# Side-chain substitutions in a nanobody against a Haloechinothrix archease domain

The target, an archease domain-containing protein from Haloechinothrix: MGSAGTESGYRWLRHTADLRIEAWAPSREKCVAEAVRGLVDSVVEATGDPVSTVEFEVGGETDEDLLVGVLDEVINRMDMSGQVPVTSTVRAGSRGLDVTCGMAELAKTEPVVGVPKPTALHGLQLRKGPNYWSCAVVVEV

The starting nanobody (VHH): QVQLVESGGGLVQVGGSLRLSCVVSGSENFYYAMGWYRQAPGKRREMVADIYVLGFINYAGSVKGRFTISRDNAKKTSYLQMNNVKPEDTGVYYCRLKNGRSYWGQGTQVTVSS

Co-folded model of the target and the binder:
């Protein structure tokens, strides 16, 4: 009942009024997937079976470009469709990263307090450590 | 070593009210999504209410408008205010915290009598 696996995970930290997400995994691709999971979990507890599949590519010059590209696209697709990723698979591709998300309907709820939406991402890091990859991002709300 | 202690359960009459509390210890940084889940005998544990770390609150349809989840960060405490209770609200109520992983309390029994 914790994060996704024995060797991958994420955590939330307070960063002034914003949210800091740190994630780790055995590979770059799994680390990006964990960052996606941390972002989505911060907004909603996604439940249910996927009703659609979304695929996209992200390119860029640096690993941090790839990370921000994936996170921005996930945010955009959630905003456009009203669906949330319940699964995310990230693979290395010829142009950077290939991402596949299983999407579920966002459960309709009556918010008690207005839900802040991620509006900007900054402070990105994605780097290889001795045994694990790690990443960080600050999510403005 | 995060520990969760639920309290406030007990017997309540149909249409009555009850407030559950969940006190968190063993953490210096109280930055978690918080929730309440319940389990009736022979049933699966189900979500009752969640407060996500960015402040979004989600309720099960069966309790919406009757139950209110809240938190007091200074006291490291989550609350579930249960109003207008029904027989189907009977069960063991569990506090959950989430940050990367979930932590669960031992549960507190709520019994709604007619």
């Amino acid at each position: 009942m914790g994060s996704a696996g024995t060797e991958s995970g994420y955590r939330w930290l307070r960063h002034t009024a914003d949210l800091r997400i740190e994630a780790w995994a055995p590979s770059r691709e799994k680390c990006v997937a964990e960052a996606v999971r941390g972002l989505v979990d911060s907004v909603v507890e996604a439940t249910g079976d996927p009703v659609s599949t979304v695929e996209f590519e992200v390119g860029g010059e640096t690993d941090e470009d790839l990370l921000v590209g994936v996170l921005d696209e996930v945010i955009n697709r959630m905003d456009m469709s009203g669906q949330v990723p319940v699964t995310s698979t990230v693979r290395a591709g010829s142009r950077g990263l290939d991402v596949t998300c299983g999407m579920a309907e966002l459960a309709k709820t009556e918010p008690v307090v207005g839900v802040p939406k991620p509006t900007a991402l900054h402070g990105l890091q994605l780097r290889k450590g001795p045994n694990y990859w790690s990443c960080a991002v600050v999510v403005e709300v | 070593q995060v520990q969760l202690v639920e309290s406030g359960g007990g017997l309540v009459q149909v249409g009555g009210s009850l407030r559950l509390s969940c006190v968190v210890s063993g953490s210096e940084n109280f930055y978690y999504a918080m929730g309440w889940y319940r389990q009736a005998p022979g049933k699966r544990r189900e979500m009752v209410a969640d407060i996500y770390v960015l402040g979004f609150i989600n309720y099960a349809g069966s309790v919406k408008g009757r139950f209110t989840i809240s938190r007091d960060n200074a006291k490291k405490t989550s609350y579930l205010q249960m109003n207008n209770v029904k027989p189907e609200d009977t069960g063991v109520y569990y506090c959950r915290l989430k940050n990367g992983r979930s932590y669960w309390g031992q549960g507190t029994q709520v019994t709604v009598s007619s």

The site combines target strand residues R11 to R14 and L19, a helix carrying D41, S42 and V43, and the following loop with V44 and E45. Nanobody CDR1 lies against the strands, CDR2 reaches from W12 across to the helix and loop, and CDR3 meets both W12 and the acidic D41 and E45. Numbering is sequential along each chain, not Kabat or IMGT.

All structures and binding effects here are computed, not measured. Each trial makes one substitution in the reference, meaning the best design so far, which is initially the starting nanobody.

## Trial 1: I57L

Between the reference and the I57L variant, neither is predicted to be the better binder. I57 in CDR2 only grazes target V112, and leucine makes no lasting contact, although binder F56 now rests on target G114. Exchanging similar aliphatic groups at the rim seems to matter little, and I57 stays.

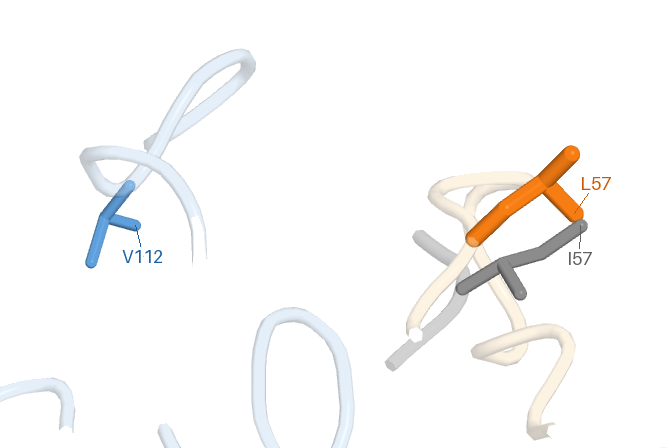
I57L beside target V112, with the old side chain gray, the new one orange and target residues blue. Each close-up shows one of several predicted models, with close polar atoms joined by dashes; some don't hold up in repeat predictions, and the text doesn't count them.

## Trial 2: G55L

Applied to the reference, G55L is predicted to disfavor binding. Neither residue holds a contact with the target, so contacts do not explain the loss. Glycine may permit a CDR2 backbone shape that leucine strains, and it is kept.

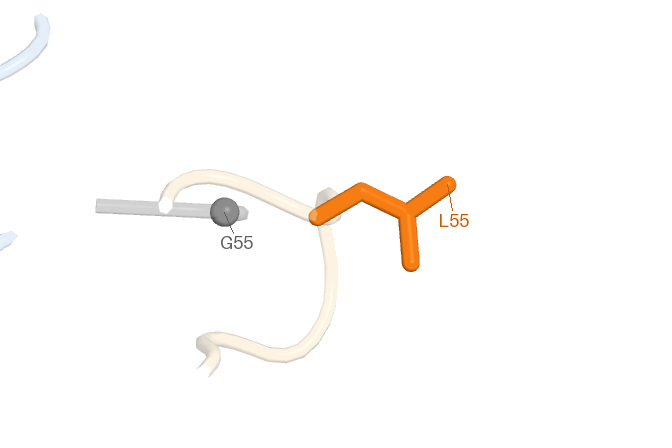
G55L, with no target residue near enough to draw.

## Trial 3: G100A

The modeled complex suggests that G100A greatly loosens binding. G100 in CDR3 only brushes target Y10 and R37, yet the alanine variant cannot be placed reliably. Even a methyl group may crowd this spot or restrict the loop's turn, so glycine remains.

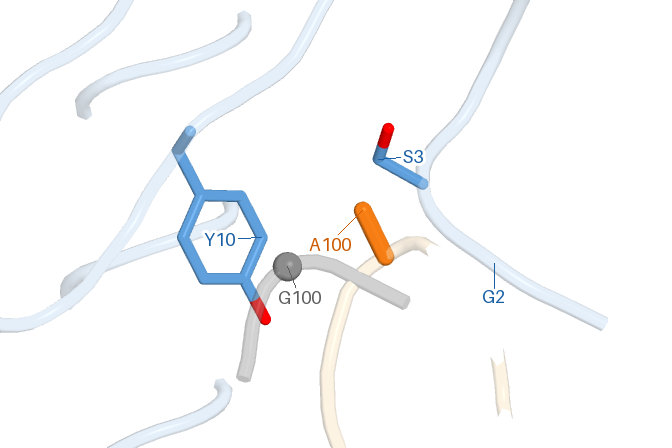
G100A overlaid on the earlier design's pose, with target G2, S3 and Y10.

## Trial 4: N99M

Against the target, the N99M variant is predicted to perform far worse than the reference. N99 in CDR3 lies against target R11 and W12 and hydrogen-bonds to the W12 backbone. Methionine leaves the binding mode uncertain, plausibly because it is longer and lacks the polar amide. It is dropped.

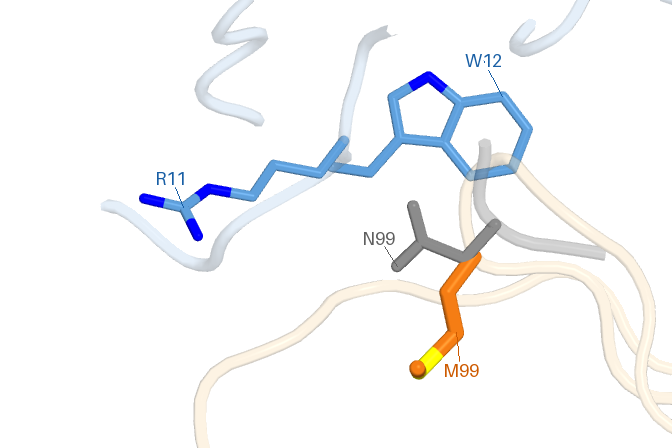
N99M beside target R11 and W12.

## Trial 5: N99D

The N99D variant shows sharply reduced binding in the prediction, with no dependable pose, and is also dropped. Aspartate has nearly the shape of asparagine, but it is charged and its side chain cannot donate a hydrogen bond. That suggests the target's W12 backbone needs the amide itself.

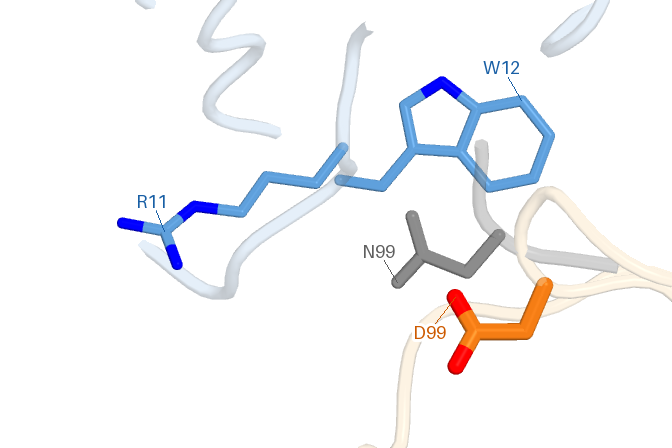
N99D beside target R11 and W12.

## Trial 6: N99G

Of the reference and the N99G variant, the reference is by far the better predicted binder. Glycine removes the side chain that meets target R11 and W12, and no clear pose emerges. With larger, similar-sized and smaller replacements all faring badly, loss of the amide is the simplest shared explanation. N99 stays.

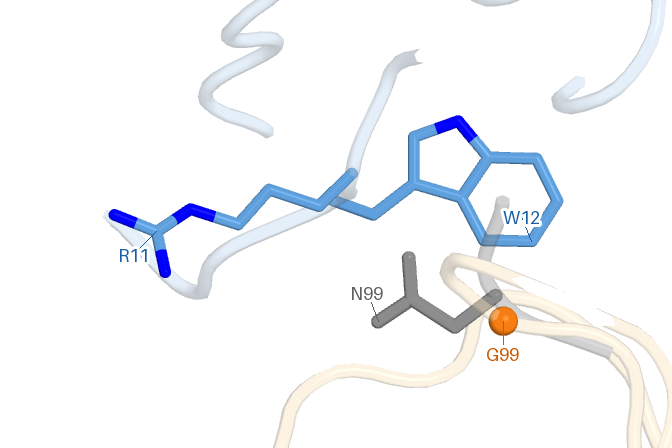
N99G overlaid on the earlier design's pose, with target R11 and W12.

## Trial 7: N29S

Introducing N29S into the reference disfavors binding in the model. N29 in CDR1 has only a glancing contact with target L13, but the serine variant has no trustworthy placement. So light a contact hardly explains this, and asparagine may instead help shape the loop. It is retained.

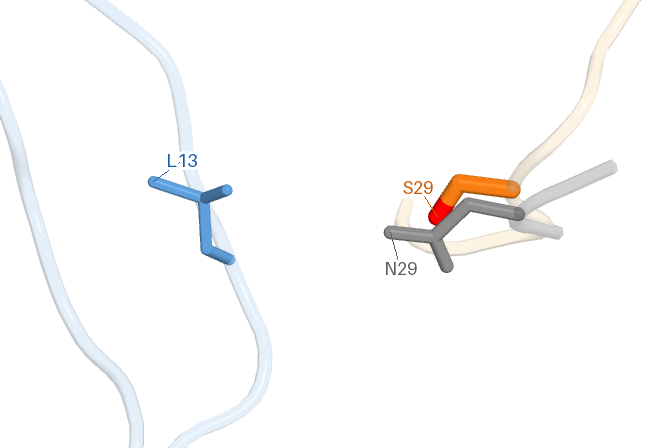
N29S near target L13.

## Trial 8: Y59I

The model suggests that Y59I leaves binding about unchanged. Y59 in CDR2 has no persistent target contact, whereas isoleucine packs against target V112. This hydrophobic pairing at the edge apparently adds little overall, so the reference keeps tyrosine.

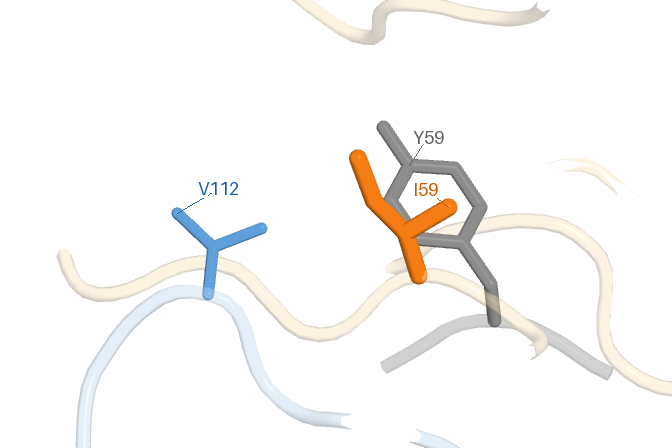
Y59I near target V112.

## Trial 9: K98M

The K98M variant is expected to perform much worse than the reference. K98 in CDR3 lies along target D41 and forms salt bridges with it and E45. Methionine has a similar reach but no charge, and the pose becomes unreliable. The acidic patch probably needs a positive partner here, and K98 stays.

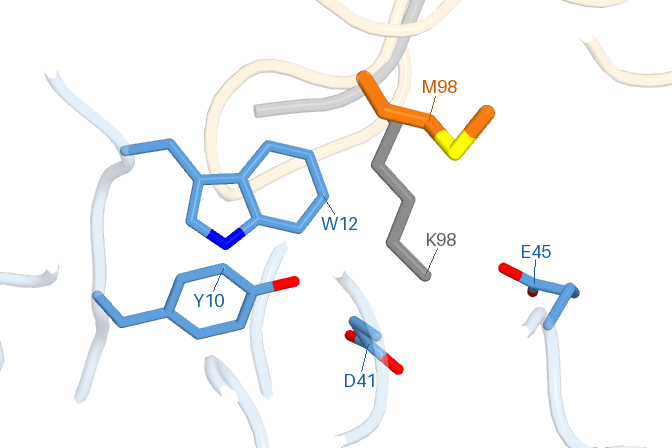
K98M overlaid on the earlier design's pose, with target Y10, W12, D41 and E45.

## Trial 10: G100D

The G100D variant shows a large drop in predicted binding and is discarded. Glycine's light touch on target Y10 and R37 gives way to an undetermined pose. Since neutral alanine also fares badly, limited room or backbone geometry is a likelier cause than charge alone.

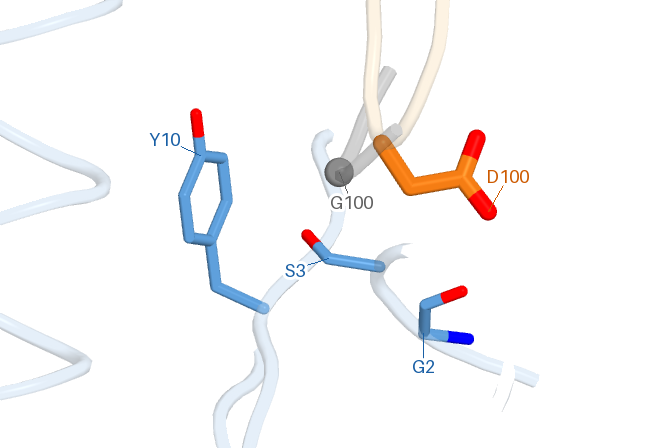
G100D with target G2, S3 and Y10.

## Trial 11: I57Y

Compared with the I57Y variant, the reference is the better predicted binder and is kept. Isoleucine skims target V112, while tyrosine yields no convincing pose. Given that leucine is tolerated, this position may accept a medium aliphatic group but not a bulky, polar-tipped ring.

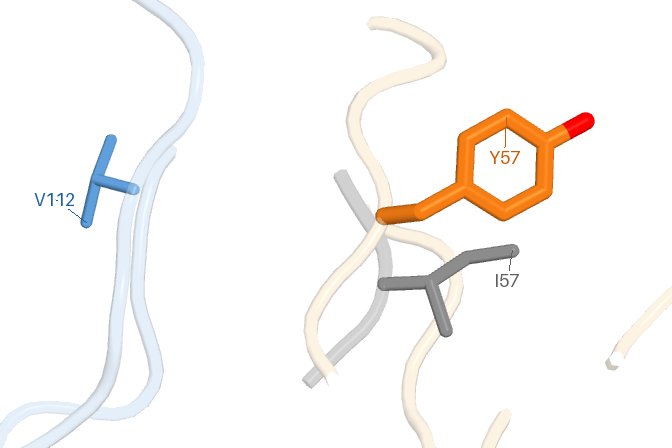
I57Y near target V112.

## Trial 12: R96T

Applied to the reference, R96T is predicted to be roughly binding-neutral. R96 in CDR3 forms a salt bridge with target E45, which threonine cannot reach, while binder F56 gains packing on target V113 and G114. That packing may compensate, or K98 may suffice as a partner for the acid. R96 remains, though it looks much less important than K98.

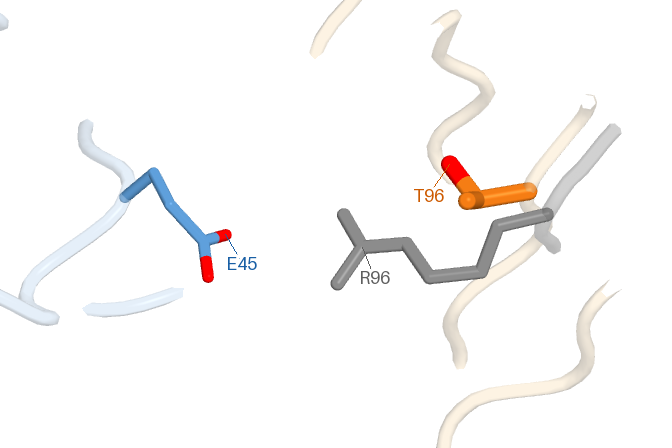
R96T near target E45.

## Trial 13: Y52L

The modeled complex suggests that Y52L tightens binding. Y52 in CDR2 packs against target V43, V44 and E45 and hydrogen-bonds to the E45 backbone. Leucine keeps only the valine contacts, but binder Y37 now hydrogen-bonds to target E45, and binder F56 settles on target V113.

A smaller aliphatic group plausibly suits the valines and lets neighboring residues move in, outweighing the lost bond. The Y52L variant becomes the reference.

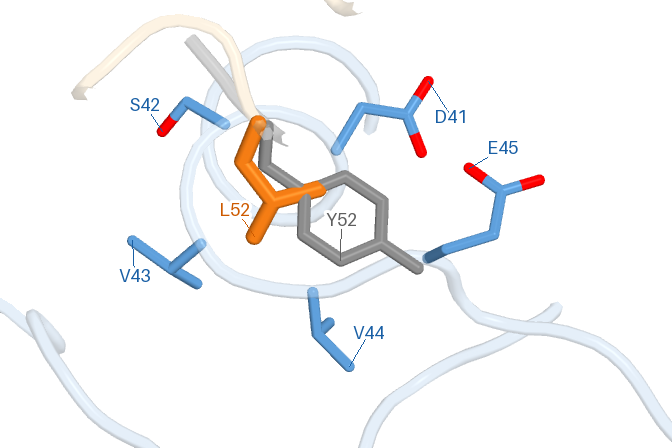
Y52L with target D41, S42, V43, V44 and E45.

## Trial 14: V53L

Against the target, the V53L variant is predicted to perform worse than the new reference. V53 in CDR2 nestles among target W12, L19 and S42. Leucine keeps W12 and L19 but loses S42, and binder F56 leaves target V113. The longer side chain may displace the loop, so valine stays.

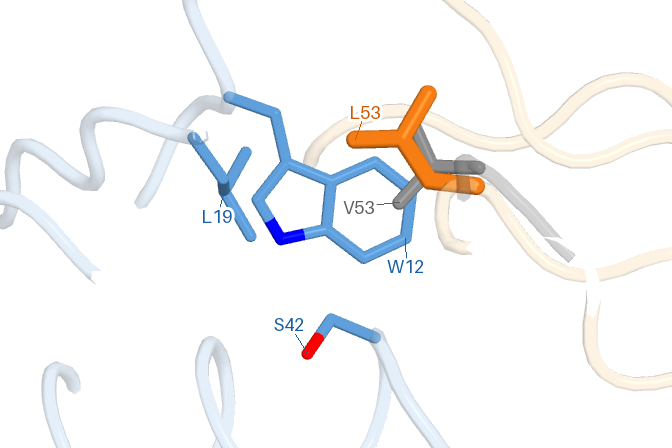
V53L among target W12, L19 and S42.

## Trial 15: Y31F

The Y31F variant shows improved binding in the prediction. Both rings at this CDR1 position pack against target W12, L13, R14 and L19, so the contacts do not account for the gain. Removing the hydroxyl may lower the cost of burial on this largely hydrophobic patch. The reference now carries Y31F+Y52L.

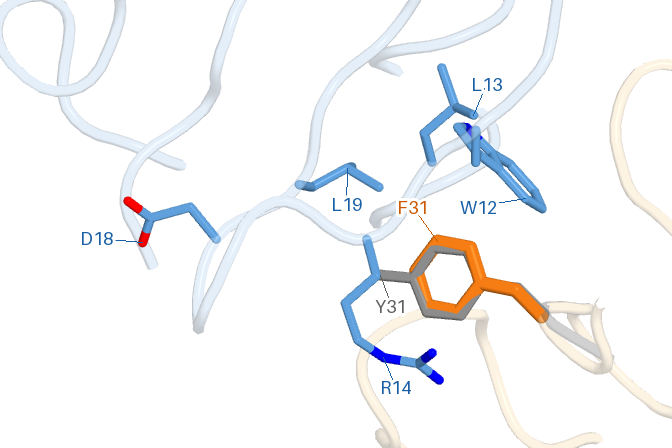
Y31F with target W12, L13, R14, D18 and L19.

## Trial 16: F56G

Of the reference and the F56G variant, the variant is predicted to be the far better binder. F56 in CDR2 rests on target V113, and glycine gives that contact up. Binder L54, however, gains packing on target S42 and V43 and a backbone-to-backbone hydrogen bond with S42. Meanwhile binder Y37 loses its bond to target E45, and binder L52 lets go of target V43.

Removing the ring, or adding glycine's flexibility, probably lets the CDR2 tip seat against the end of the helix. The reference becomes Y31F+Y52L+F56G.

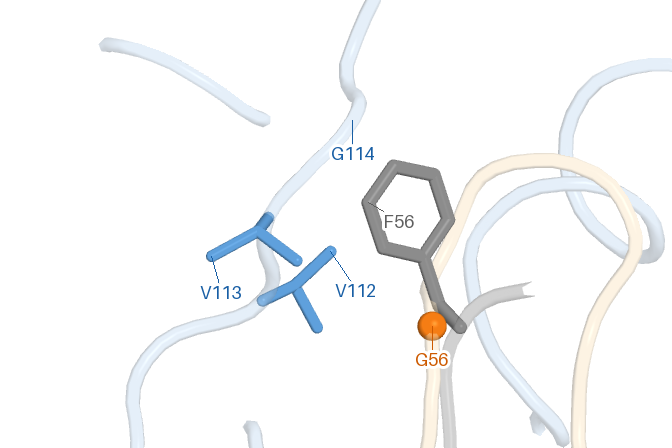
F56G near target V112, V113 and G114.

## Trial 17: V53L with G56 present

Applied to this reference, V53L again disfavors predicted binding. This time leucine keeps valine's contacts with target W12, L19 and S42, but binder L54 loses its packing on target L19 and V43 and its backbone bond to S42. In both backgrounds the extra bulk appears to unsettle neighboring CDR2 residues. V53 is retained.

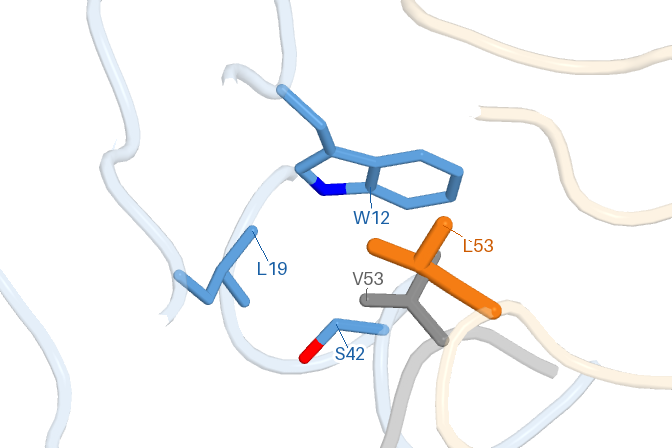
V53L in the G56 background, with target W12, L19 and S42.

## Trial 18: F30I

The model suggests that F30I loosens binding. Neither side chain at this CDR1 position stays in touch with the target, yet the interface shifts. Binder Y37 regains its bond to target E45, binder L52 returns to target V43, and the binder's G100 backbone hydrogen-bonds to target R37.

Binder L54, though, loses its packing on target S42 and V43 and its backbone bond to S42. F30 may therefore support the loop arrangement indirectly, and it stays.

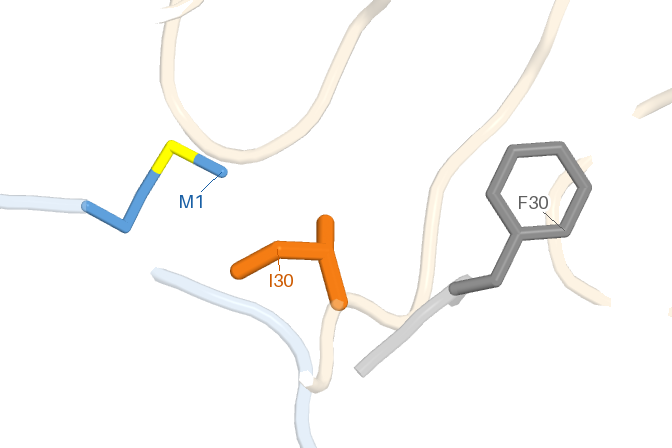
F30I near target M1.

## The resulting design

The best design overall is Y31F+Y52L+F56G, predicted to bind far better than the start and modeled with a confident interface.

Final sequence: QVQLVESGGGLVQVGGSLRLSCVVSGSENFFYAMGWYRQAPGKRREMVADILVLGGINYAGSVKGRFTISRDNAKKTSYLQMNNVKPEDTGVYYCRLKNGRSYWGQGTQVTVSS

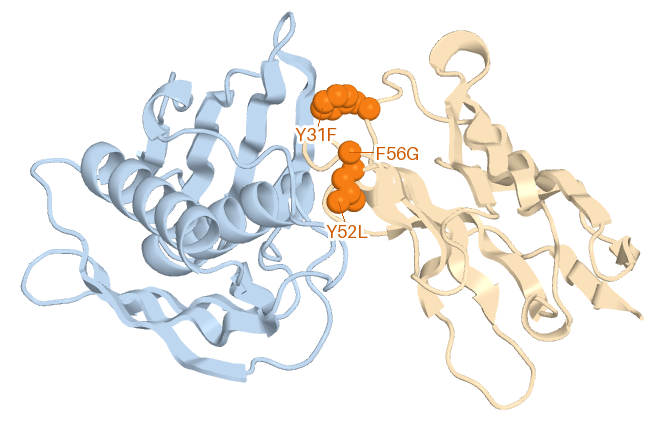
The whole final complex, with the target pale blue, the binder pale orange and the side chains that differ from the start as orange spheres.

## What this target wants from a binder

On the target's strands, the predictions favor a nonpolar ring at binder position 31, covering target W12, L13 and L19, with binder A33 also against W12. They strongly favor N99 for its hydrogen bond to the target's W12 backbone, and K98 for its salt bridges to target D41 and E45. Binder R96 also pairs with E45 but appears replaceable in the starting background. Binder K64 pairs with target E110 in the final model, though its contribution is untested.

In CDR2, the predictions favor leucine at 52 against target V44, compact valine at 53 among target W12, L19 and S42, and glycines at 55 and 56. In that arrangement, the backbones of binder L54 and G55 hydrogen-bond to target S42, while L54 packs against target L19, S42, V43 and V141.

The predictions argue against losing the amide at binder position 99 or the charge at 98, adding a side chain at 100, or adding bulk at 53, 55 or 57. They also favor keeping N29 and F30, which may shape CDR1 despite having little or no direct contact. Extra packing on target V112 to G114 appears less valuable than seating the CDR2 backbone against target S42.